Scientist: The target is large ribosomal subunit protein uL29 from Pseudomonadota: MMKIEDLKKKTDSELKDLLLQNKREKLNLRIQKVNGQLESPAQVRKARKLVARIKTLMHQKHQEAKV

The starting nanobody, numbered sequentially, is: QVQLVESGGGPVEAGGSLRLSCAASGRTSSLVKMAWFRQAPGKEREFLSVLIAIIDSTSIADSVKGRFTMSRDPAKITVYLQMNGLKPEDTAVYYCAADSRLSLFRYSSPELYDDWGQGTQVTVSS

Colleague: All structures and outcomes here are a model's predictions, plausible but not confirmed by measurement.

Scientist: What does I55V+D56Y+F105D do to the binder?

Colleague: In CDR2, I55 rests against target K46 and L50, and D56's backbone hydrogen-bonds to K46. In CDR3, F105 nestles among target N22, E25, K26, L29, V44, A47, R48 and V51. Predicted binding is far weaker, with no reliable placement for the nanobody. Burying a charge where the ring sits is the likeliest cause, though the other replacements may contribute.

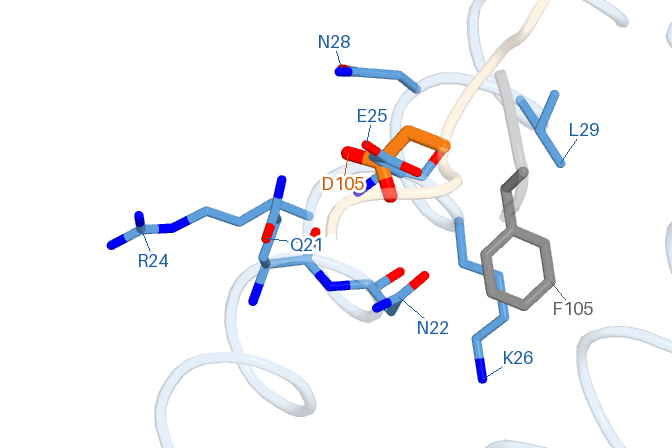
F105D overlaid on the earlier pose near target E25, K26 and L29, with the old side chain gray, the new orange and target residues blue. Each close-up shows one of several predicted models, with close polar atoms joined by dashes; the text counts only contacts that most of the models share.

Scientist: And S29T+S103P, again from the starting sequence?

Colleague: S29 in CDR1 pairs backbone to backbone with target M2, while S103 in CDR3 hydrogen-bonds to target E25. Computed binding goes down sharply, leaving no trustworthy complex. Proline removes a hydroxyl and constrains the loop, which could explain this, but threonine's effect isn't separated.

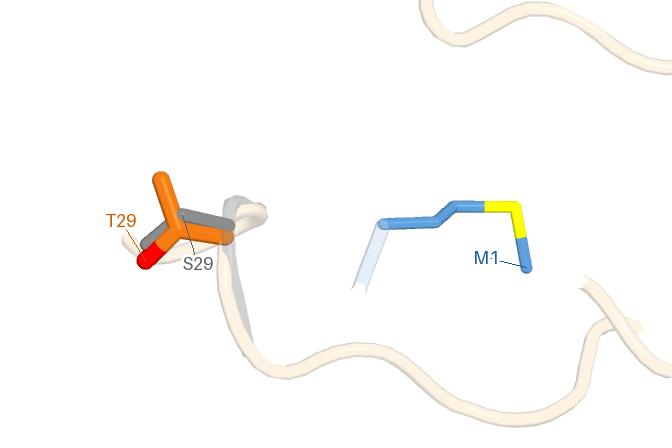
S29T overlaid on the earlier pose beside target M1.

Scientist: How about S29D+I55L+Y107E?

Colleague: S29 and I55 hold the contacts just described. Y107 in CDR3 lies against target E39 and Q43 and hydrogen-bonds to the S40 backbone. By the model, this design is much less likely to bind, and its position is uncertain. One possible reason is that glutamate removes a ring and brings negative charge beside target E39.

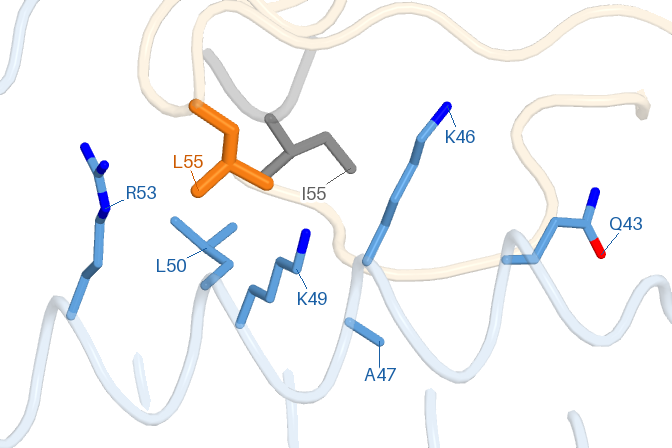
I55L near target K46, A47 and L50.

Scientist: What happens with L31I+I54L?

Colleague: L31 in CDR1 touches target M1 and pairs with the M2 backbone. I54 in CDR2 contacts target M2, K3, I4, L7 and L50. The modelled interface improves, making this the working design. I31 keeps the same contacts, and L54 keeps all but I4. Binder S57 takes over from D56 in bonding to target K46, and binder R106 gains a hydrogen bond to target Q32. Different branching may adjust the fit, but neither replacement can be credited alone.

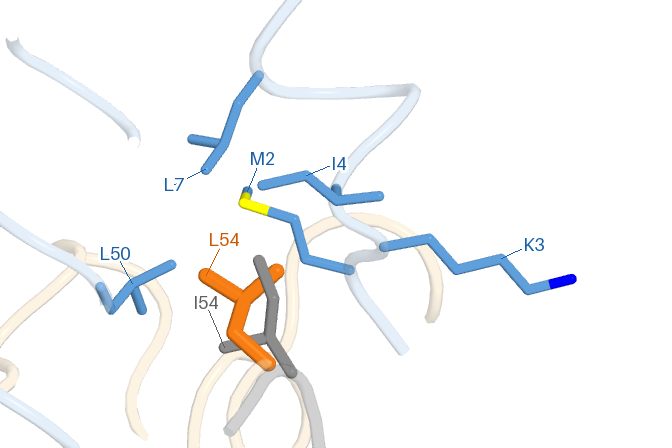
I54L among target M2, K3, I4, L7 and L50.

Scientist: Building on that, what does F105R+Y107L give?

Colleague: F105 occupies its site between the target's helices, and Y107 engages target E39, S40 and Q43. Predicted affinity is far lower, and no dependable arrangement emerges. Losing both aromatic rings probably strips away much of CDR3's packing.

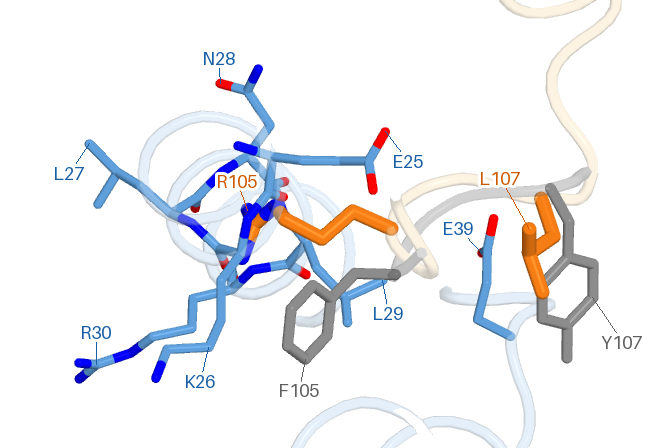
F105R+Y107L overlaid on the earlier pose near target E25, K26, L29 and E39.

Scientist: What about S29R alone?

Colleague: S29 meets target M2 through its backbone. Predicted binding is essentially unchanged, so the working design keeps serine. Arginine preserves the backbone bond and adds a salt bridge to target D6. That attraction may only just repay the cost of shedding water and immobilizing a long side chain.

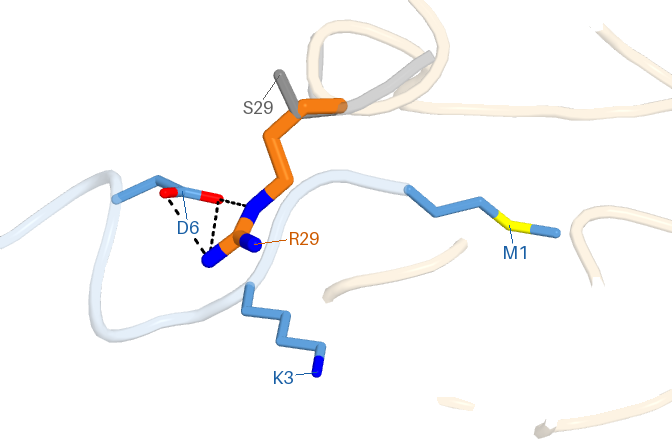
S29R with target M1, K3 and D6.

Scientist: And S109L?

Colleague: S109 in CDR3 has no consistent contact with the target. Computed binding goes down. Leucine only grazes target Q32, and although some contacts form elsewhere, the hydrogen bonds from binder S57 to target K46 and binder S103 to target E25 disappear. The leucine may unsettle the fit while burying little of itself.

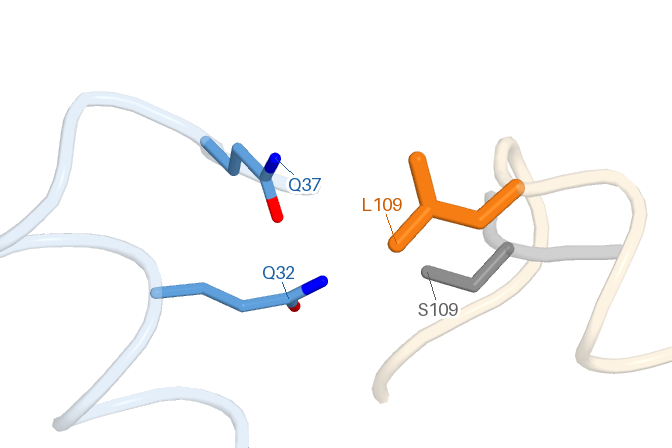
S109L near target Q32 and Q37.

Scientist: How does L51V+S57Y+Y107L fare?

Colleague: In CDR2, L51 touches target M1, and S57 hydrogen-bonds to target Q43 and K46. Y107 sits against the target loop at E39 and S40. The modelled interface deteriorates severely, with no credible docking. Y107L appears in another large loss, making it a suspect, but it is never isolated.

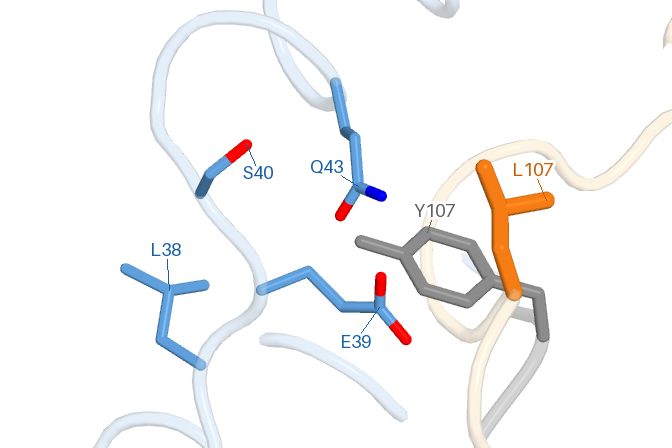
Y107L beside target L38, E39, S40 and Q43.

Scientist: What comes of L102W+R106K?

Colleague: In CDR3, L102 contacts target M2, L7, K10 and L18, with a backbone bond to N22. R106 lies along target E25 and L29 and hydrogen-bonds to E25 and Q32. Predicted binding is much weaker, and new contacts can't be assigned. Tryptophan may be too bulky, or lysine may lack arginine's reach and bonding geometry.

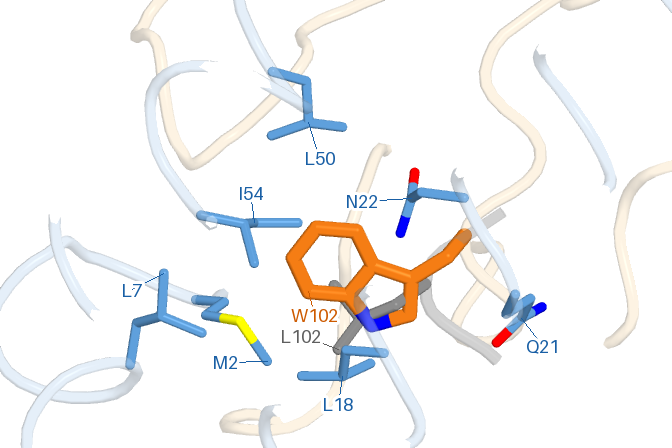
L102W among target M2, L7, L18 and N22.

Scientist: And S29Y by itself?

Colleague: S29 still has just its backbone bond to target M2. The model makes this design far less likely to bind and finds no convincing placement. Since arginine is tolerated, size alone is a poor explanation. A rigid ring may fit where a flexible chain does only with strain, but the contacts don't settle it.

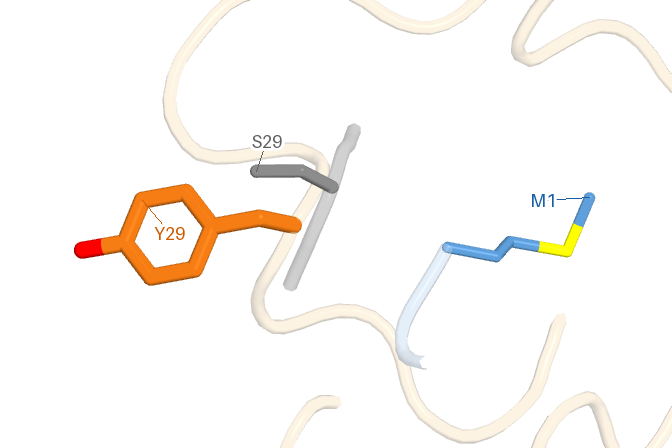
S29Y beside target M1.

Scientist: What does R106S do?

Colleague: R106 spans target E25, L29 and Q32. Predicted affinity is lower. Serine merely brushes target E25, L29 and E39, and the Q32 bond is gone. Binder L104 also loses its backbone bond to target E25, and binder S108 its contact with target L38. The long arginine seems to supply contacts and steady its neighbours.

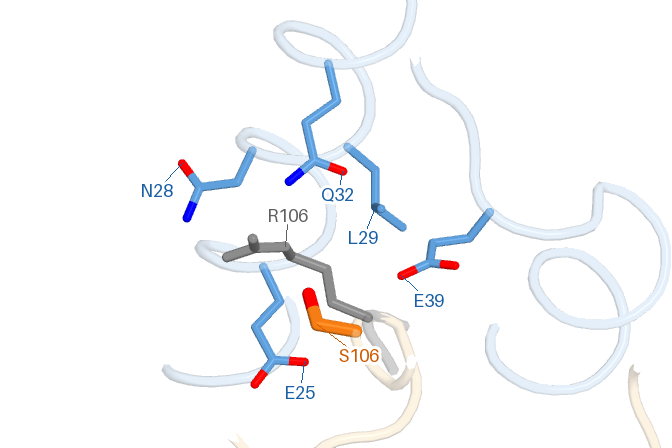
R106S near target E25, L29, Q32 and E39.

Scientist: What about S29R+I55D+S109R?

Colleague: S29 pairs with target M2, I55 now leans on target K46 and A47, and S109 has no regular partner. Computed binding goes up, and all three replacements enter the working design. R29 forms a salt bridge with target D6, D55 touches target L50, and R109 rests on target Q32. Binder R106 gains a salt bridge to target E25, while binder L104 and F105 lose their backbone bonds to it. Because S29R alone is neutral, the gain probably comes from the other replacements or the combination.

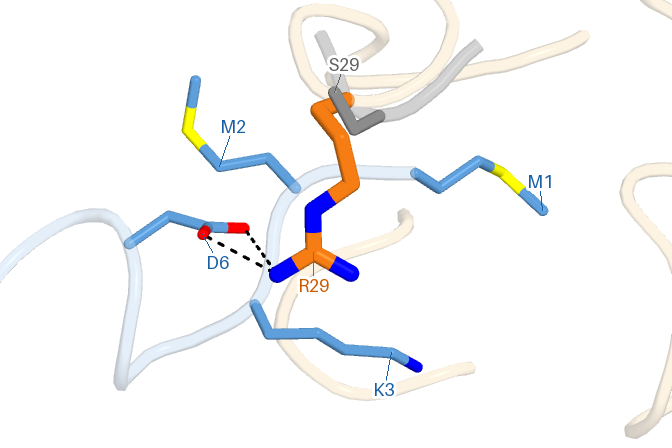
S29R alongside target M1, M2, K3 and D6.

Scientist: From there, what happens with S57D?

Colleague: S57 hydrogen-bonds to target Q43 and lies against K46. The modelled interface deteriorates. Aspartate makes a salt bridge with target K46 but gives up the Q43 bond, suggesting that a well-placed hydroxyl is worth more here than another charge beside binder D55 and D56.

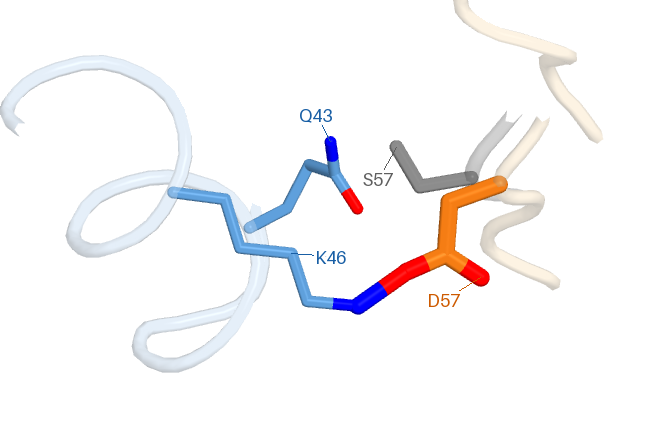
S57D with target Q43 and K46.

Scientist: And L102Q?

Colleague: In the working design, L102 touches target L18 and bonds through its backbone to N22. Predicted binding is stronger, so glutamine is carried forward. It keeps both contacts, while new hydrogen bonds join binder A53's backbone to target K3 and binder S59 to target Q43. The local contacts don't explain the gain; a small shift in seating might.

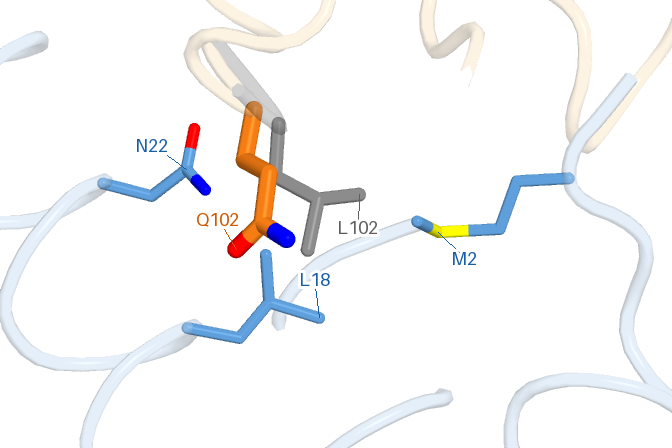
L102Q near target M2, L18 and N22.

Scientist: How does S103V+F105M+R106K turn out?

Colleague: S103 hydrogen-bonds to target E25, F105 fills the site lined by target L29, A47 and V51, and R106 engages target E25, N28, L29 and Q32. Predicted affinity is much lower, with no well-defined complex. Losing the hydroxyl, the ring and the guanidinium together probably undoes CDR3's fit, though their shares are unknown.

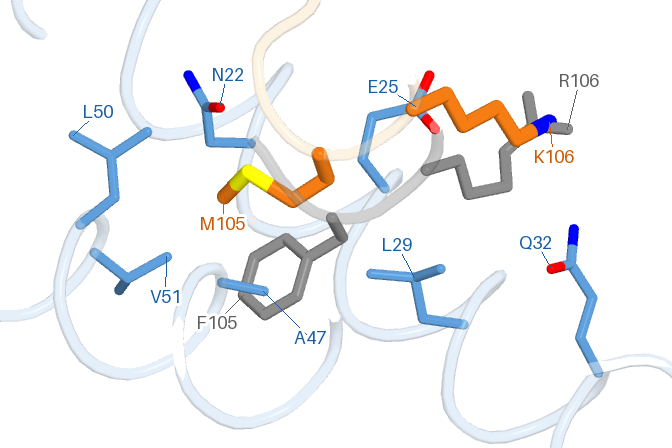
F105M+R106K among target E25, L29, Q32, A47 and V51.

Scientist: What does L54I+S57Q+S103L give?

Colleague: L54 contacts target M2, K3, I4, L7 and L50. S57 bonds to target Q43, and S103 to target E25. Computed binding goes down steeply, and the nanobody has no clear position. Isoleucine at 54 is accommodated in the starting design, so enlarging one or both serines is the likelier cause.

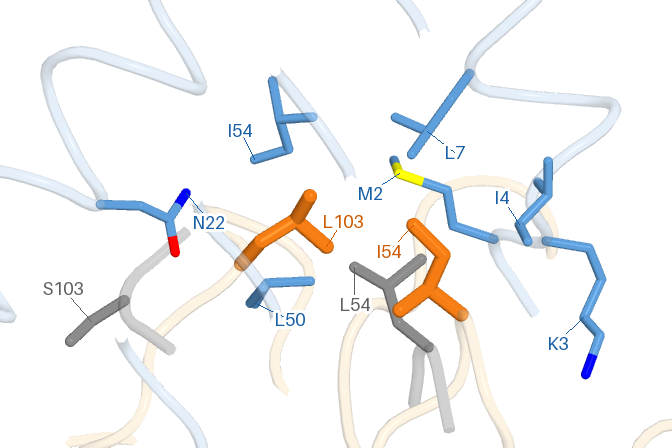
L54I+S103L near target M2, L7, N22 and L50.

Scientist: Which design is best overall?

Colleague: The one carrying S29R+L31I+I54L+I55D+L102Q+S109R, which has a confidently modelled interface and far stronger predicted binding than the start: QVQLVESGGGPVEAGGSLRLSCAASGRTRSIVKMAWFRQAPGKEREFLSVLIALDDSTSIADSVKGRFTMSRDPAKITVYLQMNGLKPEDTAVYYCAADSRQSLFRYSRPELYDDWGQGTQVTVSS

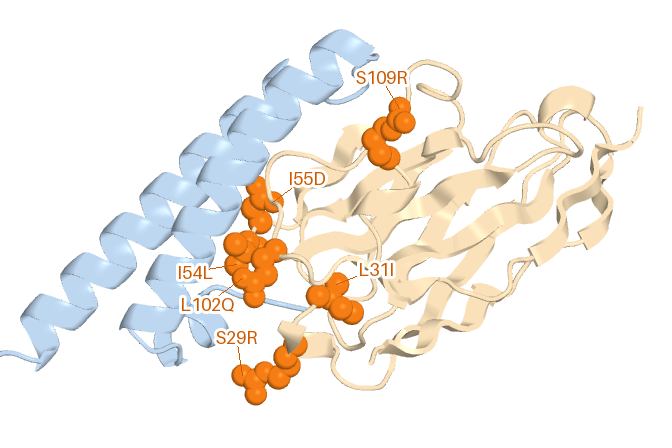
The whole final complex, with the target pale blue, the binder pale orange and side chains that differ from the start as orange spheres.

Scientist: So what does this target want from a binder?

Colleague: The predictions favor hydrophobic side chains around the target's N-terminal M1 and M2, supplied by binder I31, V32, M34, A53, L54 and I77, together with backbone pairing from CDR1. In CDR3, they favor keeping aromatic F105 between the helices and Y107 against the target loop, although those positions only change in combinations. They also favor a long arginine at binder 106 for target E25 and Q32, a small hydroxyl at 57 for target Q43, probably another at 103 for target E25, and glutamine over leucine at 102.

They argue against tyrosine at binder 29, leucine at 109, serine at 106 and replacing several CDR3 contact residues at once. A new salt bridge is no guarantee: predicted binding stays level with S29R alone and weakens with S57D.